# Substitutions in a nanobody designed against a C1q domain-containing protein

The target was a C1q domain-containing protein from Percomorphaceae.

Target sequence: MEQYFNFSYEGMHHVLTESKMALNNFRESRSAFSVAINSNARMLCFGPFGDDKRIPFKHVFINLGDSYSTDTSIFTAPRSGVYSLAVTIYSVIDSPINPFAACANLMVNGHAVAVLPEHTSNDHEDSSTVVVAVGLKAGDQVVVLLPAGCVICDNLSHFNTFTGFLLHTTDS

Starting nanobody, numbered sequentially: EVQLVESGGGLVQAGESLRLSCAASGSLYNIIMMGWYRQPPGKQREGVAAIFNNGGTGYAESVKGRFAISKANAKNTVYLQMNSLRPEDTAVYYCKVKLESGTYWGQGTQVTVSS

Predicted structure:
Amino acid sequence: MEQYFNFSYEGMHHVLTESKMALNNFRESRSAFSVAINSNARMLCFGPFGDDKRIPFKHVFINLGDSYSTDTSIFTAPRSGVYSLAVTIYSVIDSPINPFAACANLMVNGHAVAVLPEHTSNDHEDSSTVVVAVGLKAGDQVVVLLPAGCVICDNLSHFNTFTGFLLHTTDS
Amino acid sequence: EVQLVESGGGLVQAGESLRLSCAASGSLYNIIMMGWYRQPPGKQREGVAAIFNNGGTGYAESVKGRFAISKANAKNTVYLQMNSLRPEDTAVYYCKVKLESGTYWGQGTQVTVSS
């Protein structure tokens, strides 16, 4: 009688433990964020600076899985896998030759994996986008830097964005 | 409409200084950037200095340490202090104002630096 009850209790505990682990695994496999610069109705600029600065993407459209930190503006990969990462920057500089152009570096663990080059092609406002698929290990940190001398500007239109999502896990 | 009035150009000797000013008037909602550009003889227009609405400034490498841009916010006026002038600084200098609504240019002021 007691051994039968203990066996049934252990069986239920095992199922609950495995269900909780499966739920946590499912939750961590959902990783998607899309963020913009926190701005107001009037256009405001970030930069230019004398050194590289992390771009403060603090306006959240989506932060599924909560792996993007608004406090630090760092995405931390929750799982090893292939991620799609995208950065859009908005240029207010409209000169063919200008050291004041908008630019950005997409960084993984302090190394650039994509660069939005310093370029303006006309006298009109423009946006530039880079999209890459990259392999990340769990715990890898992704940020967007504004290189020294570059400038980006935004308002409530949210022209400047940073987006990423997990395509496929590669962990076991 | 927006109008830009530049002043302060002229002929100077190498090593001397000039101060350009540009006064903006008209429908000036939310100025993003005010700046100075120049067109040397026989060359394309190039950026010199800019000041942004966060107070940040940027300079062309060829003028860093010699030129200083500043702004009188109450007057919507931007200044370019040009020190240690060189013959290579000879150009027509243009004021530019960037609004959310559009970009506006001044008529230009000639700066000539003789050796």
């Amino acid at each position: 009688m007691e051994q039968y009850f203990n066996f049934s209790y252990e069986g239920m505990h095992h199922v609950l433990t495995e269900s909780k682990m499966a739920l946590n695994n499912f939750r961590e496999s959902r990783s998607a964020f899309s963020v913009a610069i926190n701005s107001n109705a009037r256009m405001l600029c970030f930069g230019p600076f004398g050194d590289d600065k992390r771009i403060p993407f603090k306006h959240v459209f989506i932060n599924l899985g909560d792996s993007y930190s608004t406090d630090t503006s760092i995405f931390t990969a929750p799982r090893s896998g292939v991620y799609s990462l995208a950065v859009t920057i908005y240029s207010v500089i409209d000169s063919p030759i200008n050291p004041f152009a908008a630019c950005a570096n997409l960084m993984v663990n302090g190394h650039a994996v994509a660069v939005l080059p310093e370029h303006t092609s006309n006298d009109h406002e423009d946006s530039s986008t880079v999209v890459v698929a990259v392999g990340l290990k769990a715990g890898d940190q992704v940020v967007v830097l504004l290189p020294a001398g570059c400038v980006i500007c935004d308002n409530l239109s949210h022209f400047n964005t940073f987006t990423g999502f997990l395509l496929h896990t590669t962990d076991s | 409409e927006v109008q830009l009035v530049e002043s302060g150009g002229g002929l100077v000797q190498a090593g001397e200084s000039l101060r350009l000013s540009c006064a903006a008037s008209g429908s000036l909602y939310n100025i993003i950037m005010m700046g100075w550009y120049r067109q040397p003889p026989g060359k394309q227009r190039e950026g010199v200095a800019a000041i942004f609405n966060n107070g940040g400034t940027g300079y062309a490498e060829s003028v860093k340490g010699r030129f200083a841009i500043s702004k009188a916010n109450a007057k919507n006026t931007v200044y370019l202090q040009m020190n240690s002038l060189r013959p290579e600084d000879t150009a027509v200098y243009y004021c530019k104002v960037k609004l959310e609504s559009g970009t506006y240019w001044g008529q230009g002021t000639q700066v000539t630096v003789s050796s």

All structures and binding effects described here were computed and would need experimental confirmation.

## M33Y and T57I

The first design changed binder M33 in CDR1 and T57 in CDR2, which only grazed target I93 and P48, respectively. For M33Y with T57I, binding was expected to rise, and this design became the reference, the best so far. Y33 packed against target V92 and I93, while I57 remained marginal. The ring probably covered this nonpolar patch better, although neither substitution was tested alone.

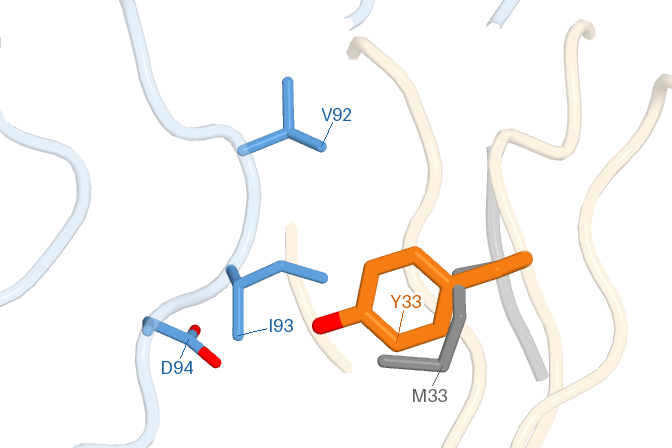
M33Y beside target V92, I93 and D94, with the old side chain gray, the new one orange and target residues blue. The close-ups each come from a single predicted structure, whose polar contacts are dashed; the discussion ignores those that don't recur across predictions.

## K98V

Binder K98 in CDR3 lay against target E125 and formed a salt bridge with it. The binder with K98V was predicted to underperform the reference. V98 touched target V92, but the salt bridge was gone and framework contacts changed. The nonpolar contact apparently did not compensate, and K98 was kept.

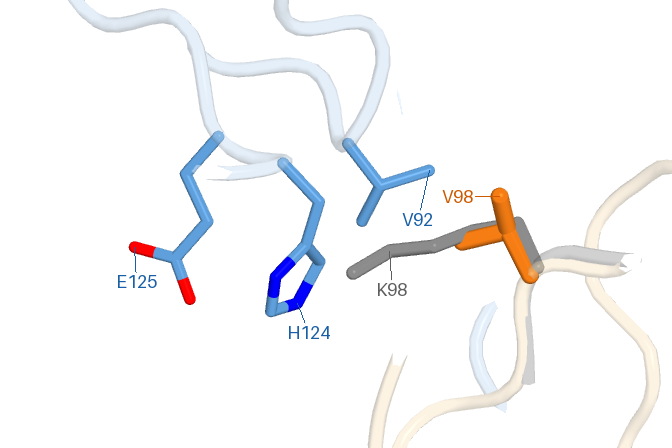
K98V with target V92, H124 and E125.

## I32V

Binder I32 in CDR1 rested on target M43 and V92. I32V gave a stronger predicted hit than the reference and was carried forward. V32 contacted target M43 and C153, suggesting that a branched side chain shorter by one carbon fitted more easily.

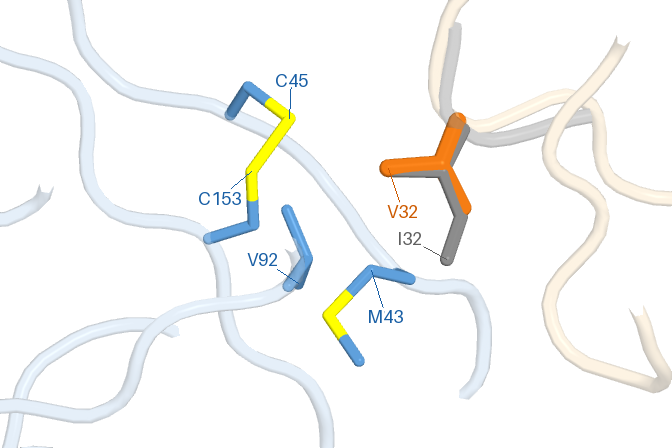
I32V among target M43, C45, V92 and C153.

## F52V and N54P

In CDR2, binder F52 packed against target C45, P48, F100 and V151, while binder N54 hydrogen-bonded to the backbone of target C45 and G47. Relative to the reference, F52V with N54P was predicted to bind far worse and was dropped. V52 retained only target C45 and F100, and P54 touched target L44 without either hydrogen bond. Lost ring packing, proline's rigidity or both may have been responsible.

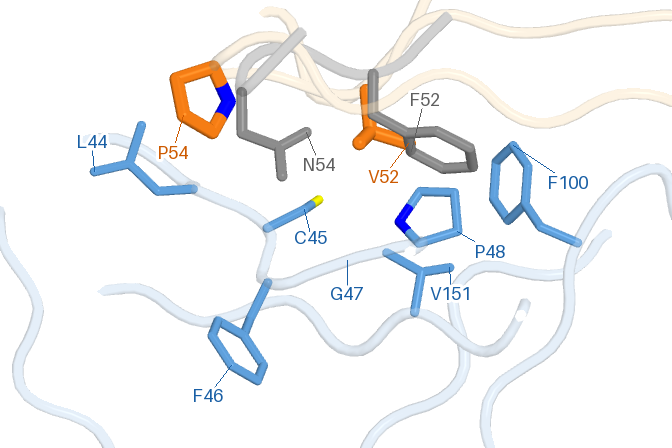
F52V and N54P with target L44, C45, G47, P48, F100 and V151.

## N54G and S101D

This design replaced binder N54, with its bonds to the target backbone, and S101, which had no stable target contact. N54G with S101D strengthened the modelled association and became the reference. G54 only brushed target L44 and C45, and D101 made no lasting contact. However, binder Y33 gained a hydrogen bond to target D94 and exchanged packing on I93 for F100. Binder Y37 reached target P99, while binder K98 lost its salt bridge. Glycine may have let CDR2 settle differently, but its contribution was not isolated.

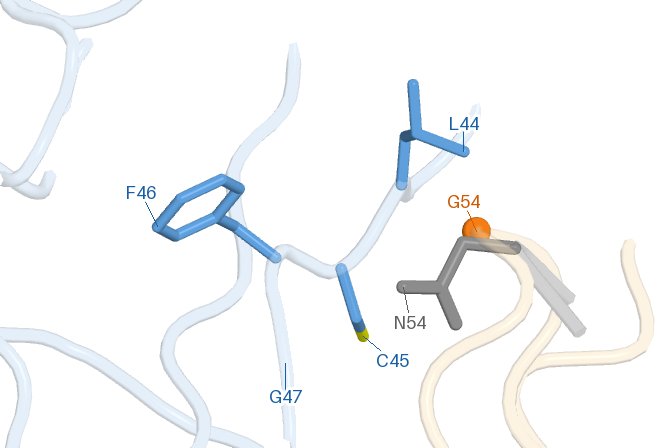
N54G beside target L44, C45, F46 and G47.

## E100Y

Binder E100 in CDR3 lay against target M43 and hydrogen-bonded to its backbone. The computed interface with E100Y was likely worse than that of the reference, so E100 stayed. Y100 touched target M43 and V92 without the hydrogen bond, and binder Y33 and Y37 lost some packing. The polar contact seemed more useful than added bulk.

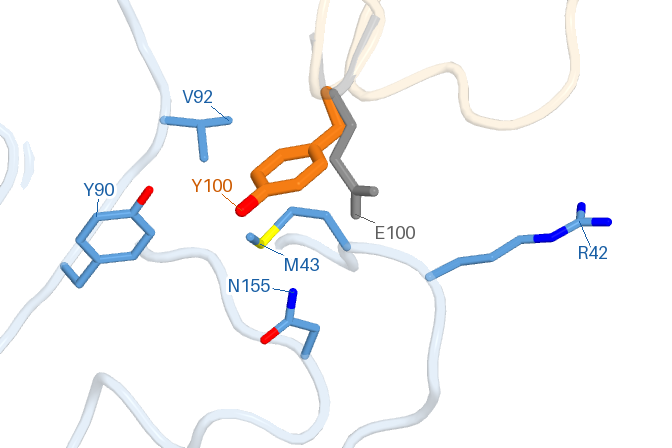
E100Y with target R42, M43, Y90, V92 and N155.

## Y33R and E100F

Binder Y33 contacted target V92, F100 and D94, and binder E100 engaged target M43. For Y33R with E100F, binding was expected to fall sharply, and neither was kept. R33 formed a salt bridge with target D94 and bonded to the V92 backbone, but lacked tyrosine's packing. The new phenylalanine touched target M43 without a hydrogen bond. Either loss could have contributed.

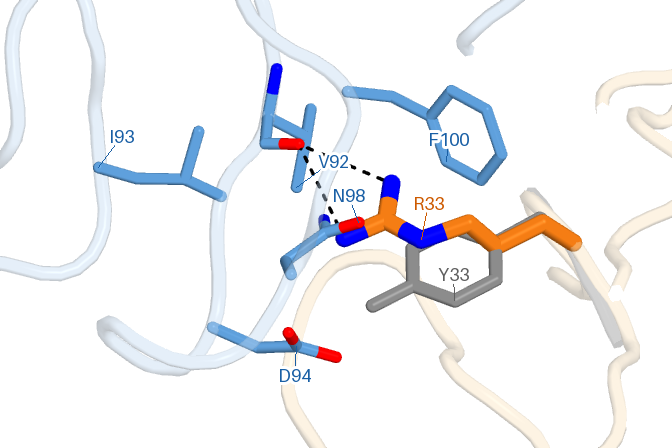
Y33R with target V92, I93, D94, N98 and F100.

## F52Y and K98F

Binder F52 sat among target C45, P48, F100 and V151, and binder K98 now rested on target V92. The binder with F52Y and K98F was predicted to underperform the reference and was set aside. In a shifted pose, Y52 hydrogen-bonded to target S95 but left F100, while binder F98 still touched target V92. Accommodating the hydroxyl or the added ring may have displaced the binder.

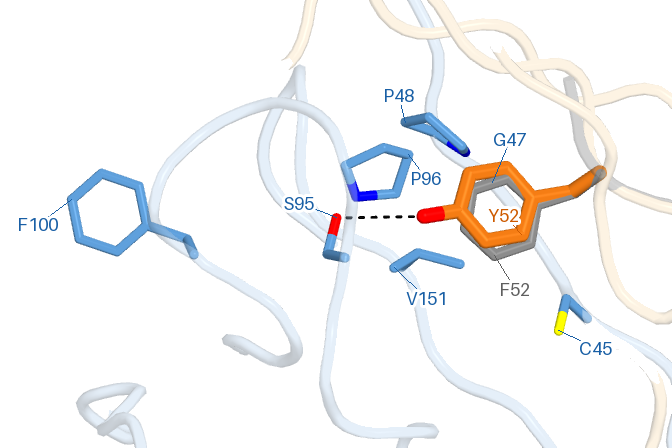
F52Y near target C45, P48, S95, F100 and V151.

## F52R and K96Y

Binder F52 occupied its nonpolar site, and K96 in CDR3 formed a salt bridge with target D94. F52R with K96Y gave a far weaker predicted hit than the reference and was discarded. The binder could not be placed reliably, leaving its contacts unknown. Putting a charge among nonpolar residues and removing a salt bridge were both plausible costs.

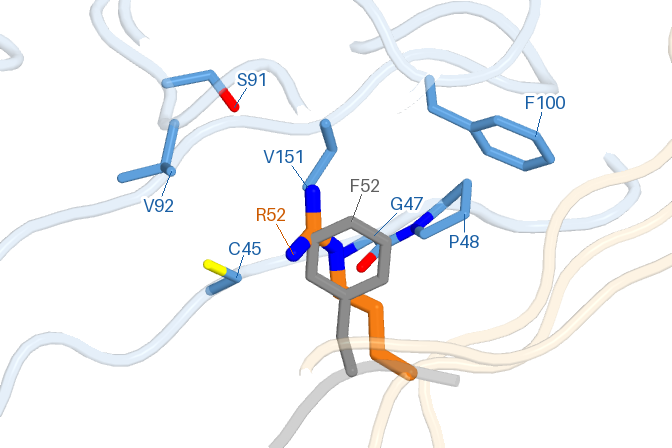
F52R with target C45, P48, F100 and V151.

## N53L and I57V

Binder N53 hydrogen-bonded to the backbone of target M43 and C45 and touched L44; binder I57 shared a backbone hydrogen bond with target P48. Relative to the reference, N53L with I57V was predicted to bind far worse and was not retained. L53 lay against target R42 and L44, and V57 scarcely reached target P48. Leucine cannot replace an amide's hydrogen bonds, a likely cost, although I57V may also have mattered.

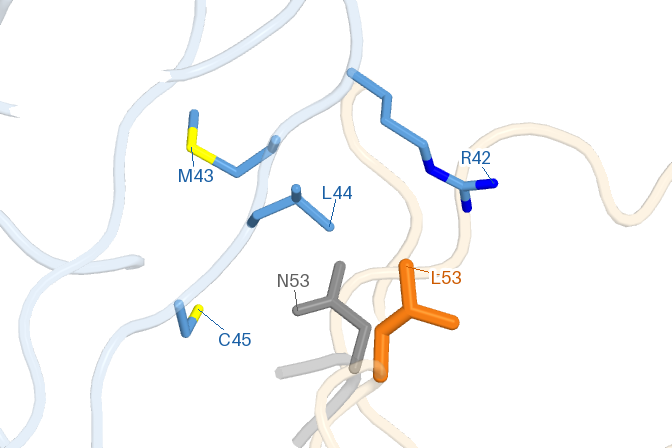
N53L alongside target R42, M43, L44 and C45.

## Y33K and A50T

Binder Y33 and A50 both contacted target F100, with the tyrosine also engaging V92 and D94. Y33K with A50T greatly weakened the modelled association, leaving the reference unchanged. K33 paired with target D94 and bonded to the V92 backbone, while T50 still touched target F100. A salt bridge again seemed a poor exchange for the ring, though threonine's bulk could have contributed.

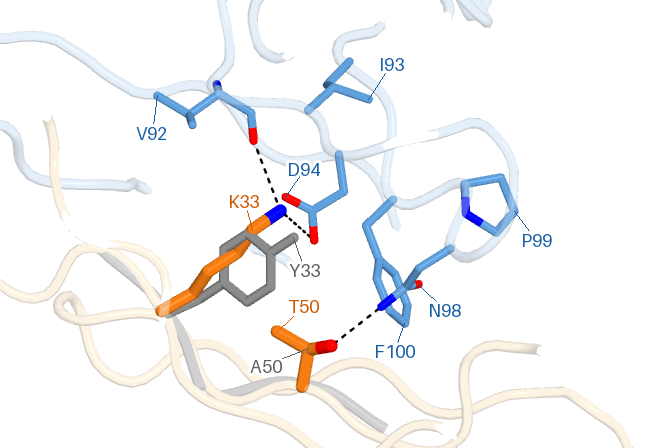
Y33K and A50T with target V92, D94, P99 and F100.

## Y33R

Here only binder Y33, the partner of target V92, D94 and F100, was replaced. The computed interface with Y33R was likely far worse than that of the reference, and Y33 stayed. R33 again bonded to target D94 and the V92 backbone, but the ring packing disappeared, as did backbone hydrogen bonds to target I97 and P48. This substitution alone therefore sufficed for a large predicted loss, despite complementary charges.

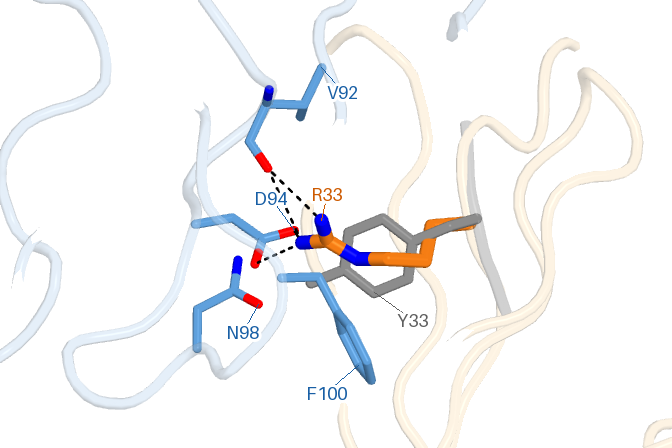
Y33R near target V92, D94, N98 and F100.

## Y33I

Y33I replaced the binder ring that lay on target V92 and F100, and the hydroxyl near D94, with a branched aliphatic group. Binding was expected to fall steeply, and the reference stood. I33 hardly contacted target V92, the pose moved, and binder Y37 lost target N98 and P99. Hydrophobicity without tyrosine's reach and hydrogen bond appeared insufficient.

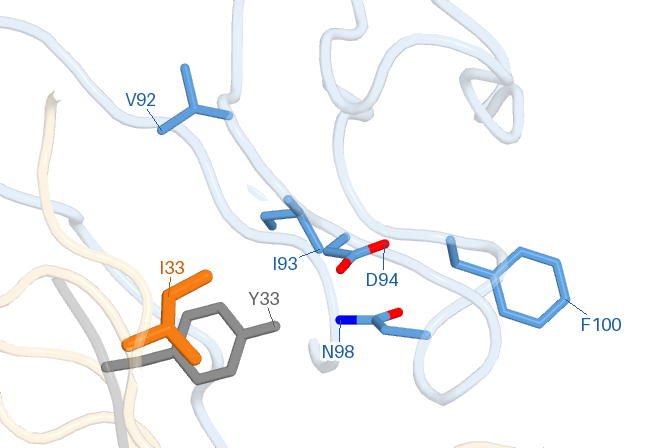
Y33I with target V92, I93, D94, N98 and F100.

## G56A

Binder G56 in CDR2 lightly touched target G47 and P48. The binder with G56A was predicted to underperform the reference by a wide margin, so glycine remained. A56 packed against target G47, while binder Y33 lost target F100 and binder Y37 lost target N98 and P99. Even a methyl group may have crowded this close approach or altered the loop's conformation.

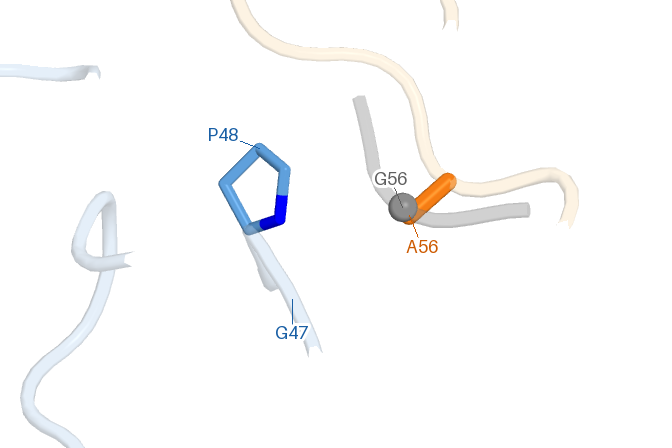
G56A beside target G47 and P48.

## Y33S and Y59R

Binder Y33 engaged target V92, D94 and F100, whereas binder Y59 merely skimmed target P99. Y33S with Y59R gave a weaker predicted hit than the reference and was dropped. The binder repositioned, with S33 just reaching target I93 and R59 making no persistent contact. Losing the ring probably mattered, but the contacts did not explain why the penalty was milder than with other Y33 replacements.

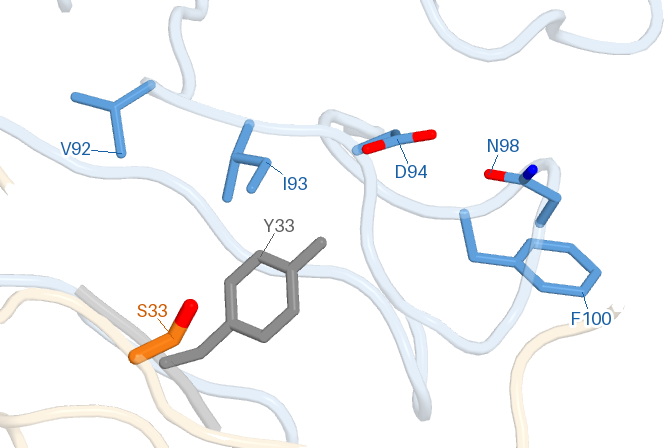
Y33S with target V92, I93, D94, N98 and F100.

## F52L

Binder F52 spanned target C45, P48, F100 and V151. Relative to the reference, F52L was predicted to bind far worse and was not adopted. L52 touched target C45, I93 and F100 but, like valine, missed P48 and V151. This site apparently needed the breadth of an aromatic ring.

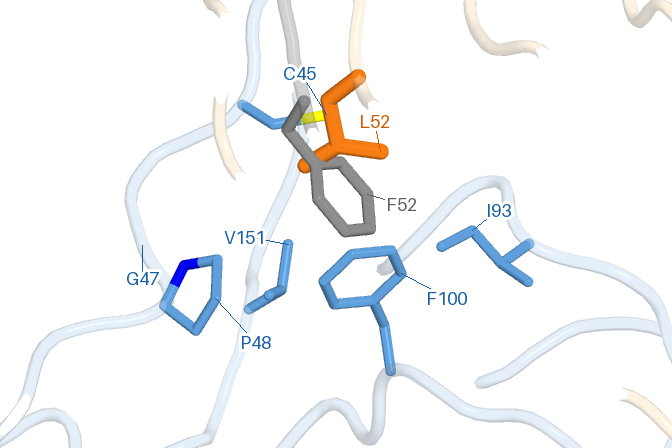
F52L among target C45, P48, I93, F100 and V151.

## V32I and F52W

Binder V32 rested on target M43 and V92, and binder F52 on target C45, P48, F100 and V151. The reversion V32I with F52W weakened the modelled association, and the reference was retained. I32 kept only target M43, while W52 exchanged target F100 for P96 as the pose changed. Tryptophan may have been too large, though isoleucine had already fared worse than valine at position 32.

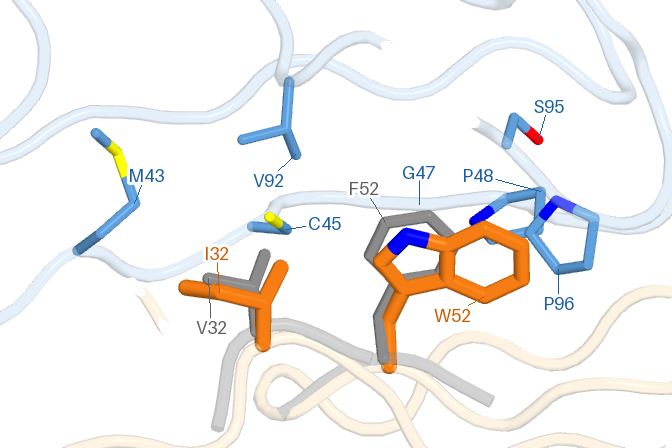
F52W and V32I with target M43, C45, P48, V92 and P96.

## The final design and the target's preferences

The best design carried I32V, M33Y, N54G, T57I and S101D. Its interface was confidently modelled, and it was predicted to bind far better than the starting nanobody.

Final sequence: EVQLVESGGGLVQAGESLRLSCAASGSLYNIVYMGWYRQPPGKQREGVAAIFNGGGIGYAESVKGRFAISKANAKNTVYLQMNSLRPEDTAVYYCKVKLEDGTYWGQGTQVTVSS

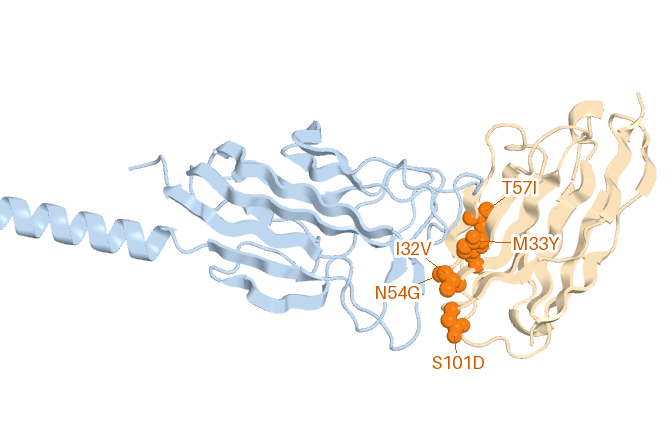
The final complex, with the target pale blue, the binder pale orange and side chains differing from the start as orange spheres.

The predictions favored two aromatic anchors on the binder: tyrosine at 33, covering target V92 and F100 while bonding to D94, and phenylalanine at 52, among target C45, P48, F100 and V151. They also preferred valine to isoleucine at binder position 32, glycine to alanine at 56 and lysine to valine at 98. Binder G54, I57 and D101 were supported only as members of pairs.

Around these anchors, the favored binder kept polar partners for the target's loops: N53 and E100 for the backbone around target M43, and K96 for target D94. Binder framework residues Y37, R45 and G47 held the target stretch from I97 to P99.

The predictions disfavored charged, small or aliphatic replacements for either anchor, and designs that traded hydrogen bonds to the target backbone for nonpolar bulk. Larger aromatics at binder position 52, tested only in pairs, also fell short.